# Antibody Fv mutants against an IS200/IS605 family transposase

The target is an IS200/IS605 family transposase from the Bacteroidota/Chlorobiota group.

Target sequence: MPYTRLVLHAVWSVKERKPLMSKFNKDALCCHIREYATGKNIHLLNINGWLDHLHALISLSTDQNVATVMNLIKGESSYWANRNLFWAEHFGWQDDYFAVSVSRSHEERVYRYIENQEKHHRRKTYLDEYYEFIDRFKFENNLSKS

Starting Fv, numbered sequentially along each chain: VH: QVQLQESGPGLVKPSETLSLTCTVSGFPVSDAQKHWVRQAPGKGLEWLGVIIRGGITYYNTPFTSRLTISVDTSKNQFSLKLSSVTAADTAVYYCARGYDNYFDHWGQGTLVTVSS VL: EIVLTQSPDFQSVTPKEKVTITCRASQSVENELHWYQQKPDQSPKLLIKHATTLVSGIPSRFSGSGSGTDFTLTINSLEAEDAATYYCQQMWDNPVTFGQGTKLEIK

A model of the two together, with the target as the first chain:
Amino acid sequence: MPYTRLVLHAVWSVKERKPLMSKFNKDALCCHIREYATGKNIHLLNINGWLDHLHALISLSTDQNVATVMNLIKGESSYWANRNLFWAEHFGWQDDYFAVSVSRSHEERVYRYIENQEKHHRRKTYLDEYYEFIDRFKFENNLSKS
Amino acid sequence: QVQLQESGPGLVKPSETLSLTCTVSGFPVSDAQKHWVRQAPGKGLEWLGVIIRGGITYYNTPFTSRLTISVDTSKNQFSLKLSSVTAADTAVYYCARGYDNYFDHWGQGTLVTVSS
Amino acid sequence: EIVLTQSPDFQSVTPKEKVTITCRASQSVENELHWYQQKPDQSPKLLIKHATTLVSGIPSRFSGSGSGTDFTLTINSLEAEDAATYYCQQMWDNPVTFGQGTKLEIK
């Protein structure tokens, strides 16, 4: 049995970044995603979001991959949301998502960041956060591409 | 034609369980947010709780230990049980359909009196 | 819990006057604030959804405005049939809450 610790921080937004998620709908959706993940043996360590996006902290098994796990979560959650919650307009996710690995030493900090989404977004939009995230991890990856 | 109709006993003794049923028509009971709201005589509206698809429930804080909301899809009904009632639970009880965070259809209401 | 505070609690008004009812939320609910009319011995009736959107079948003399924490229901030319109690409601966050109500009576 292999010893692995593969943790990722995933981020994805509502289509066109529309701020459709009231706190009530967001909490209900996150609750469903936790239940669905359990039923699919997806180890969801934390999930939360604010208005127009969600963050998840996911521990991958050796037989799972990022694309499959993200397709399952996004597909099921979009389907469930449209059938069980009511929205100002049709709810859907943007096709893209952002996913990066999280070292053991950073897991608690990322966990708390996810838990405190409302507080973090009082002054900062999702788009601000997205570009900071892109820029931070692009620096790490750009050196390897040159 | 979406319709909701409350039914159940109008009189309940203190310490017993208040039990009401909402019969719905015009939509499958599984497809919507199913809410209970009450209004004590001469008072305002008080939300009790909701059940959504998958059996997920949210109860207003004062009722978390006493309230159960359930669904019977075969009868197209959802139900309220409120245990250990007192005179303070005397109210008109409404069932309501939640749509996009507002209540678009309400039952007619049924008065439940808690009295010995 | 988000507290909704309506003002006034009670108002006696003359027909054809403009009536303004306010609802203040203890924290932002964005535009997720809805207005209901309740006539005596009747169920509540939705008037305005999402702060400003008039529900189909509701007379155009009713309008809503506001966002965030401060909201207003306006009746531009009051009719006798508008004597009722009015409630604001939010479902932005659990639990769902209502304002305490504003009772309008006709002089």
């Amino acid at each position: 049995m292999p010893y692995t610790r593969l943790v990722l921080h995933a981020v994805w937004s509502v289509k066109e970044r529309k701020p459709l998620m009231s706190k009530f709908n967001k909490d209900a959706l996150c609750c469903h995603i936790r239940e669905y993940a359990t039923g699919k043996n997806i180890h969801l360590l934390n999930i939360n979001g604010w208005l127009d996006h969600l963050h998840a902290l996911i521990s991958l098994s050796t037989d799972q991959n990022v694309a499959t796990v993200m397709n399952l979560i996004k597909g099921e959650s979009s389907y469930w949301a449209n059938r069980n919650l009511f929205w100002a307009e049709h709810f859907g996710w943007q096709d893209d998502y952002f996913a990066v690995s999280v070292s053991r030493s950073h897991e608690e900090r990322v966990y708390r960041y996810i838990e405190n989404q409302e507080k973090h977004h009082r002054r900062k939009t999702y788009l601000d956060e997205y570009y900071e995230f892109i820029d931070r991890f692009k620096f790490e990856n750009n050196l390897s591409k040159s | 034609q979406v319709q909701l109709q409350e039914s159940g006993p109008g009189l309940v003794k203190p310490s017993e369980t208040l039990s009401l049923t909402c019969t719905v028509s015009g939509f499958p009971v599984s497809d919507a947010q199913k809410h209970w709201v009450r209004q004590a005589p001469g008072k305002g509206l008080e939300w009790l709780g909701v059940i959504i698809r998958g059996g997920i429930t949210y109860y207003n804080t004062p009722f978390t230990s006493r309230l159960t909301i359930s669904v019977d899809t075969s009868k197209n009904q959802f139900s309220l049980k409120l245990s250990s009632v007192t005179a303070a639970d005397t109210a008109v009880y409404y069932c309501a359909r939640g749509y996009d965070n507002y209540f678009d259809h309400w039952g007619q209401g049924t008065l439940v009196t808690v009295s010995s | 819990e988000i507290v909704l505070t309506q003002s006034p609690d009670f108002q006696s008004v003359t027909p054809k006057e403009k009536v303004t009812i306010t609802c203040r939320a203890s924290q932002s609910v964005e535009n997720e604030l809805h207005w209901y009319q309740q006539k005596p011995d009747q169920s509540p009736k939705l008037l305005i959804k999402h702060a400003t959107t008039l529900v189909s079948g509701i007379p155009s003399r009713f309008s809503g405005s506001g966002s965030g924490t401060d909201f207003t229901l306006t009746i531009n030319s009051l009719e006798a049939e508008d004597a009722a109690t009015y409630y604001c409601q939010q479902m932005w966050d659990n639990p769902v809450t209502f304002g305490q109500g504003t009772k309008l009576e006709i002089k």

Nothing here rests on measurement; every structure and outcome is a prediction.

## 1. Light-chain N94D

Should light-chain N94D go into an affinity-maturation round? It is optional; predicted binding is about the same.

Asn94, in CDR-L3, rests against target Phe24. Aspartate has nearly the same shape but adds a negative charge, which offers a phenyl ring little. The mutant cannot be placed reliably on the target, so its contacts cannot explain the tie. The starting design remains the incumbent, the best design so far.

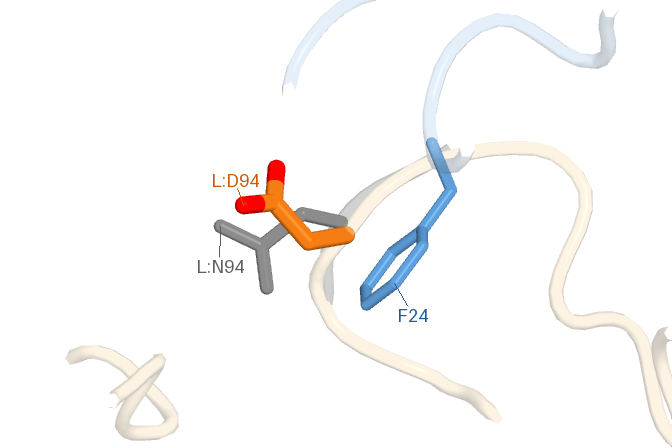
Light-chain N94D overlaid on the earlier design's pose near target Phe24, with the old side chain gray, the new one orange and the target blue. In every panel, a dashed line is a polar contact in that particular model; a bond that most other predictions lack is treated as absent in the text.

## 2. Heavy-chain Y58H

Can you tell whether heavy-chain Y58H makes this a weaker binder? Yes, it is predicted to be weaker.

Tyr58, in CDR-H2, also lies against target Phe24. Histidine is smaller and more polar, and plausibly covers that nonpolar ring less well, although the mutant's binding position is uncertain. Tyr58 stays.

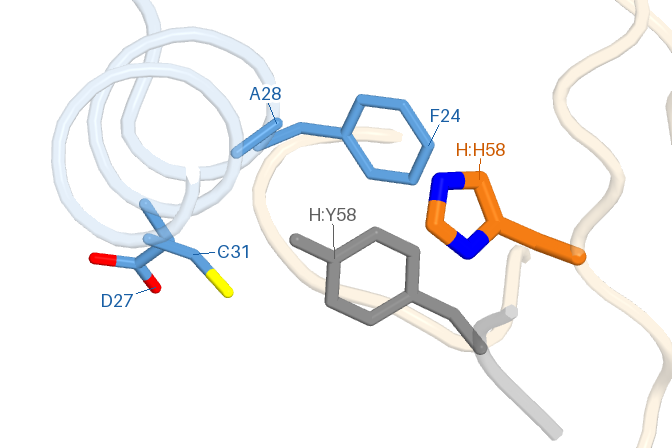
Heavy-chain Y58H with target Phe24, Asp27, Ala28 and Cys31.

## 3. Heavy-chain N101Y

Suppose the incumbent acquires heavy-chain N101Y: which way does binding move? Downward, by prediction.

Asn101, in CDR-H3, only grazes target Ser22 and Asn25. A tyrosine could offer more surface, but no dependable complex emerges for this mutant. Perhaps there is too little room for the ring. Asn101 is kept.

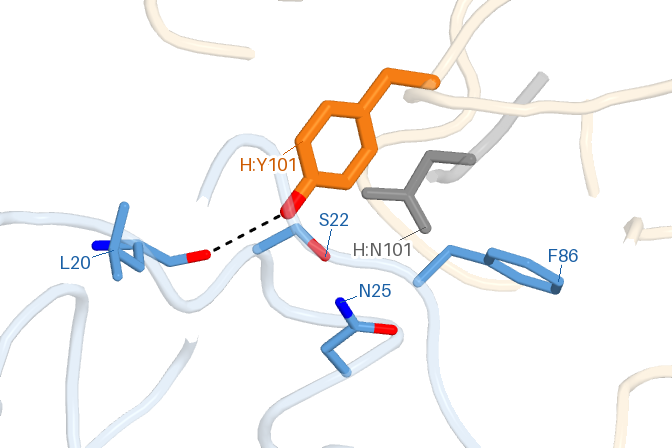
Heavy-chain N101Y with target Leu20, Ser22, Asn25 and Phe86.

## 4. Heavy-chain G98R

Is complex formation favoured or disfavoured by heavy-chain G98R? Disfavoured, as modelled.

Gly98, in CDR-H3, has no consistent contact with the target, and the mutant's placement is unresolved, so contacts give no explanation. Glycine fits tight spaces and unusual backbone angles, and a long, charged arginine may disturb the loop. The edit is dropped.

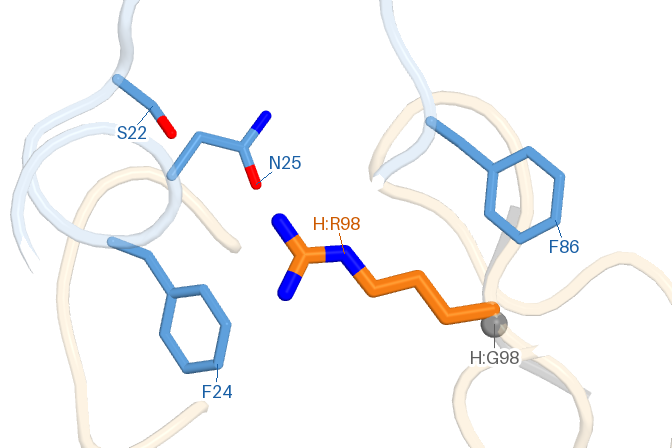
Heavy-chain G98R overlaid on the earlier design's pose, with target Ser22, Phe24, Asn25 and Phe86.

## 5. Light-chain D93L

Would the light-chain D93L mutant be a stronger or a weaker candidate? Weaker, the prediction suggests.

Asp93, in CDR-L3, lies against target Lys23 and forms a salt bridge with it, while also sitting near the negative charge of target Asp27. Leucine would remove both the attraction and the repulsion. Where it would sit is unclear, but the result suggests that the attraction matters more. Asp93 stays.

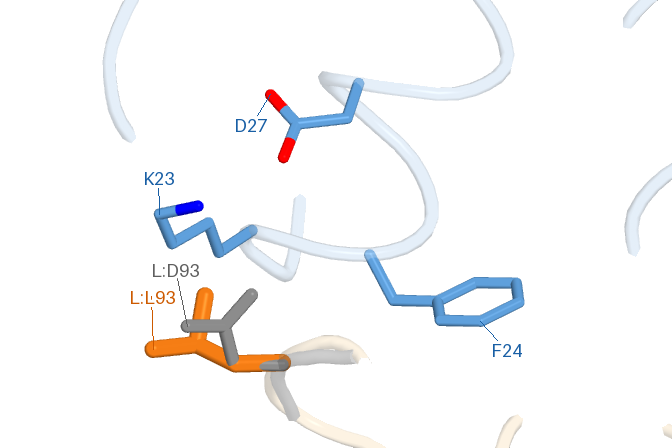
Light-chain D93L overlaid on the earlier design's pose, with target Lys23, Phe24 and Asp27.

## 6. Light-chain N94S

Does light-chain N94S belong in an affinity-maturation round? Yes; it is predicted to boost binding.

Serine meets target Phe24 just as asparagine does, so no new partner explains the gain. Since the similarly sized aspartate makes no difference, serine's smaller size may be what helps, letting CDR-L3 settle beside the ring. This mutant becomes the incumbent.

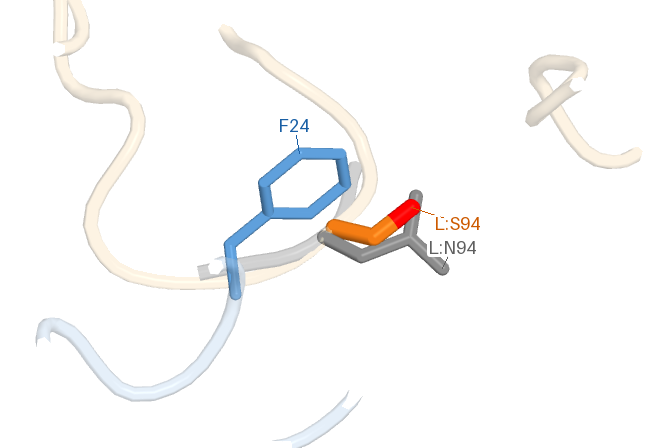
Light-chain N94S with target Phe24.

## 7. Light-chain D93T

Would you say that light-chain D93T weakens the binder? Yes, and the predicted loss is large.

Threonine is polar but uncharged, so it cannot reproduce the salt bridge from Asp93 to target Lys23. The mutant yields no trustworthy arrangement to inspect. With leucine also losing, the likely lesson is that this position needs the charge and that polarity alone falls short. The incumbent stands.

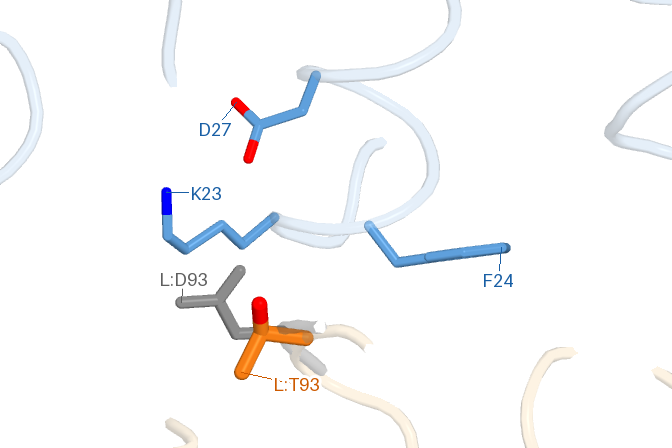
Light-chain D93T with target Lys23, Phe24 and Asp27.

## 8. Heavy-chain N101Y with light-chain Ser94

If the incumbent, now carrying light-chain Ser94, acquires heavy-chain N101Y, where does binding go? Sharply downward, in the prediction.

Asn101 still just brushes target Ser22 and Asn25, and the tyrosine mutant again has no well-defined position on the target. A loss in both backgrounds suggests that slight contact need not mean spare room. Asn101 remains.

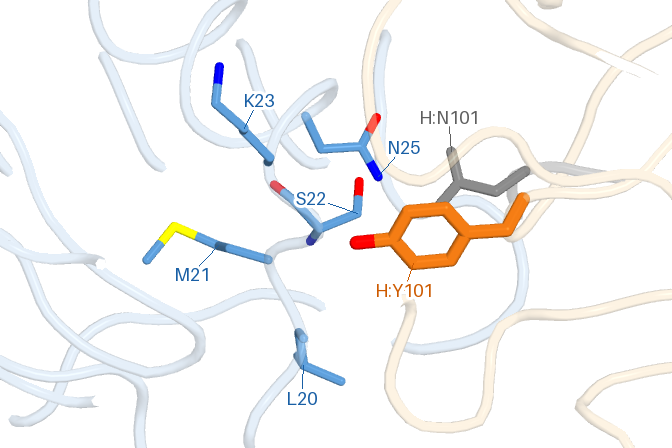
Heavy-chain N101Y overlaid on the earlier design's pose, with target Leu20, Met21, Ser22, Lys23 and Asn25.

## 9. Light-chain W92N

Does light-chain W92N favour or disfavour the complex? It strongly disfavours the modelled complex.

Trp92, in CDR-L3, spreads across target Ser22, Lys23, Trp50 and Leu51, while its backbone hydrogen-bonds to the backbone of target Lys23 and Phe24. Asparagine could in principle keep those bonds, but it cannot cover the same surface. The mutant's geometry is uncertain, so we can only infer that the broad indole supplies packing and perhaps steadies the backbone pairing. Trp92 is retained.

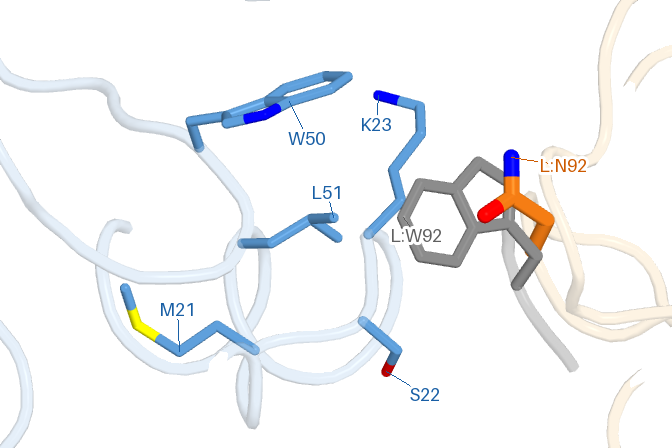
Light-chain W92N with target Met21, Ser22, Lys23, Trp50 and Leu51.

## 10. Light-chain E32F

Is the light-chain E32F mutant a stronger or a weaker candidate? Much stronger, by prediction.

Glu32, in CDR-L1, makes no lasting contact with the target, whereas phenylalanine rests against target Ser22. The ring probably adds close packing, and removing glutamate may spare the cost of an unpaired charge near the interface. The new incumbent carries light-chain E32F and N94S.

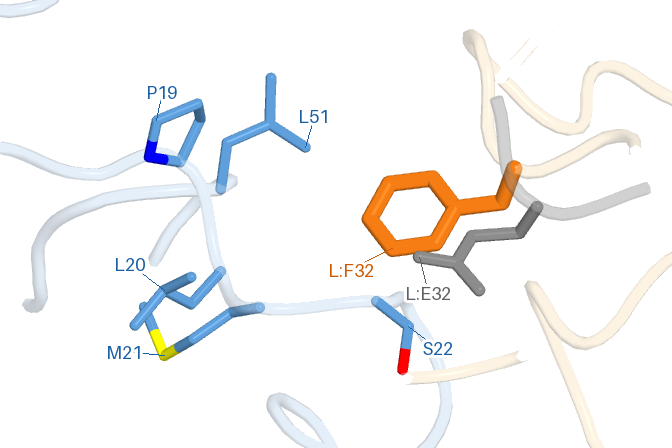
Light-chain E32F with target Pro19, Leu20, Met21, Ser22 and Leu51.

## 11. Heavy-chain I56T

Should an affinity-maturation round include heavy-chain I56T? That is optional; computed binding hardly moves.

In the incumbent, Ile56 of CDR-H2 leans on target Asn84. Threonine, also branched but bearing a hydroxyl, hydrogen-bonds to that residue instead. The new bond may roughly repay the lost packing. With nothing gained, Ile56 stays.

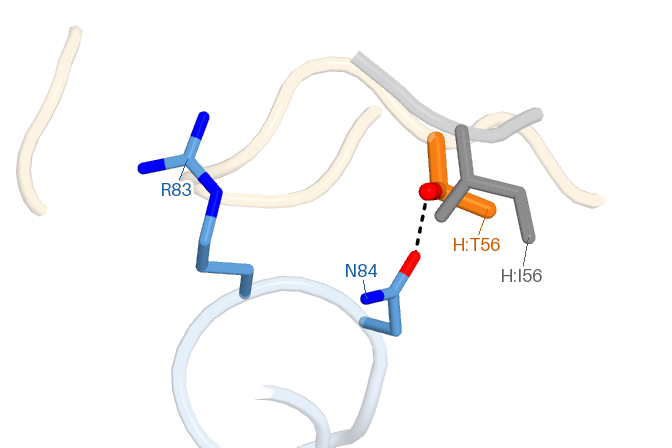
Heavy-chain I56T with target Arg83 and Asn84.

## 12. Heavy-chain D100I

Might heavy-chain D100I make this a weaker binder? Yes, it is predicted to be far weaker.

Both Asp100, in CDR-H3, and the isoleucine replacing it touch target Ala88, so that contact does not explain the drop. In the starting design, Asp100 hydrogen-bonds to the backbone of target Ala88, which hints at polar surroundings ill suited to a branched hydrocarbon. The edit is left behind.

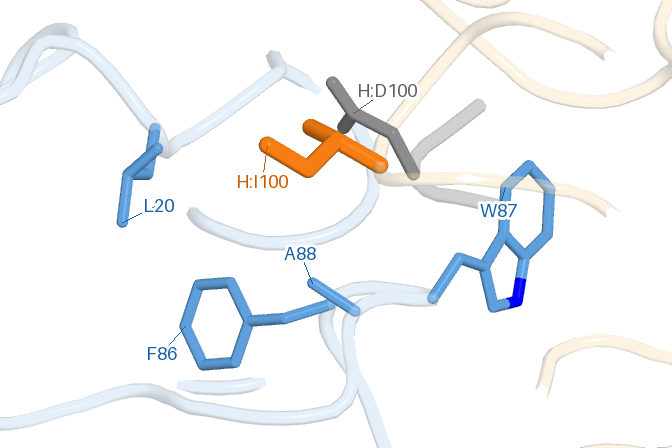
Heavy-chain D100I with target Leu20, Phe86, Trp87 and Ala88.

## 13. Light-chain M91A

Imagine the incumbent with light-chain M91A: in which direction does binding move? Upward, the prediction says.

Met91, in CDR-L3, lies against target Phe86 in the incumbent, while alanine only skims target Ser22 and Phe24. The contacts of CDR-H3 change too. Heavy-chain Tyr99 and Asp100 both leave target Ala88, the tyrosine to meet target Phe86 and the aspartate to hydrogen-bond with target Asn25. In CDR-H2, heavy-chain Arg53 gains a hydrogen bond to the backbone of target Arg83.

Trimming the methionine may therefore let the heavy-chain loops fit better. The edit is carried forward into a new incumbent.

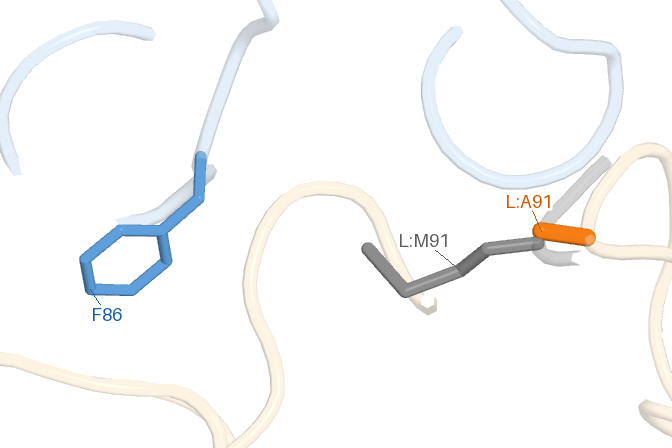
Light-chain M91A with target Phe86.

## 14. Light-chain F32M

Is complex formation favoured or disfavoured by light-chain F32M? It is predicted to be disfavoured.

Both side chains rest against target Ser22, so the partner alone does not explain the difference. Phenylalanine beats both glutamate and methionine here, suggesting that a flat, rigid ring fits better than a flexible chain, charged or not. Phe32 stays.

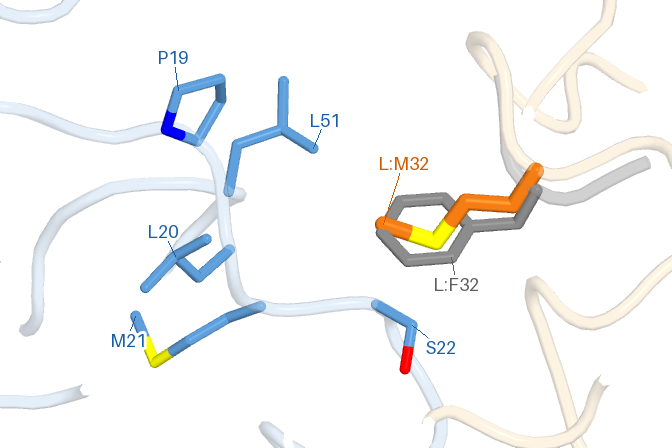
Light-chain F32M with target Pro19, Leu20, Met21, Ser22 and Leu51.

## What does this target want from a binder?

The best design overall is mutant 13, carrying light-chain E32F, M91A and N94S. It is predicted to bind far better than the start, and its interface is modelled with confidence.

Final Fv: VH: QVQLQESGPGLVKPSETLSLTCTVSGFPVSDAQKHWVRQAPGKGLEWLGVIIRGGITYYNTPFTSRLTISVDTSKNQFSLKLSSVTAADTAVYYCARGYDNYFDHWGQGTLVTVSS VL: EIVLTQSPDFQSVTPKEKVTITCRASQSVENFLHWYQQKPDQSPKLLIKHATTLVSGIPSRFSGSGSGTDFTLTINSLEAEDAATYYCQQAWDSPVTFGQGTKLEIK

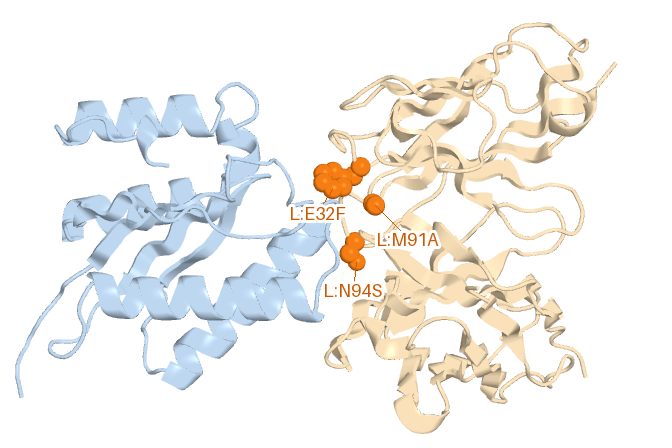
The whole final complex, with the target pale blue, the binder pale orange and the side chains of light-chain E32F, M91A and N94S as orange spheres.

The predictions favour a binder that grips target Ser22 to Phe24 with broad rings and a matching charge. Light-chain Phe32 covers target Ser22, light-chain Trp92 pairs with the target backbone and reaches target Trp50 and Leu51, and light-chain Asp93 supplies an acid for target Lys23. Around target Phe24, they favour tyrosine at heavy-chain 58, compact asparagine at heavy-chain 101 and small serine at light-chain 94.

Near target Phe86 and Trp87, they favour keeping heavy-chain Asp100 and placing a small residue at light-chain 91, apparently to make room for heavy-chain Tyr99. That tyrosine and heavy-chain Gln33 and Arg53 all contact the target, but alternatives to them are untested. Heavy-chain 56, beside target Trp80 in the final complex, tolerates isoleucine or threonine in the background tried.

The predictions argue against neutralizing light-chain Asp93, making heavy-chain Asp100 hydrophobic, or putting bulky side chains at heavy-chain 98 and 101. They likewise discourage giving up the rings of light-chain Phe32, light-chain Trp92 and heavy-chain Tyr58 for smaller or more flexible side chains.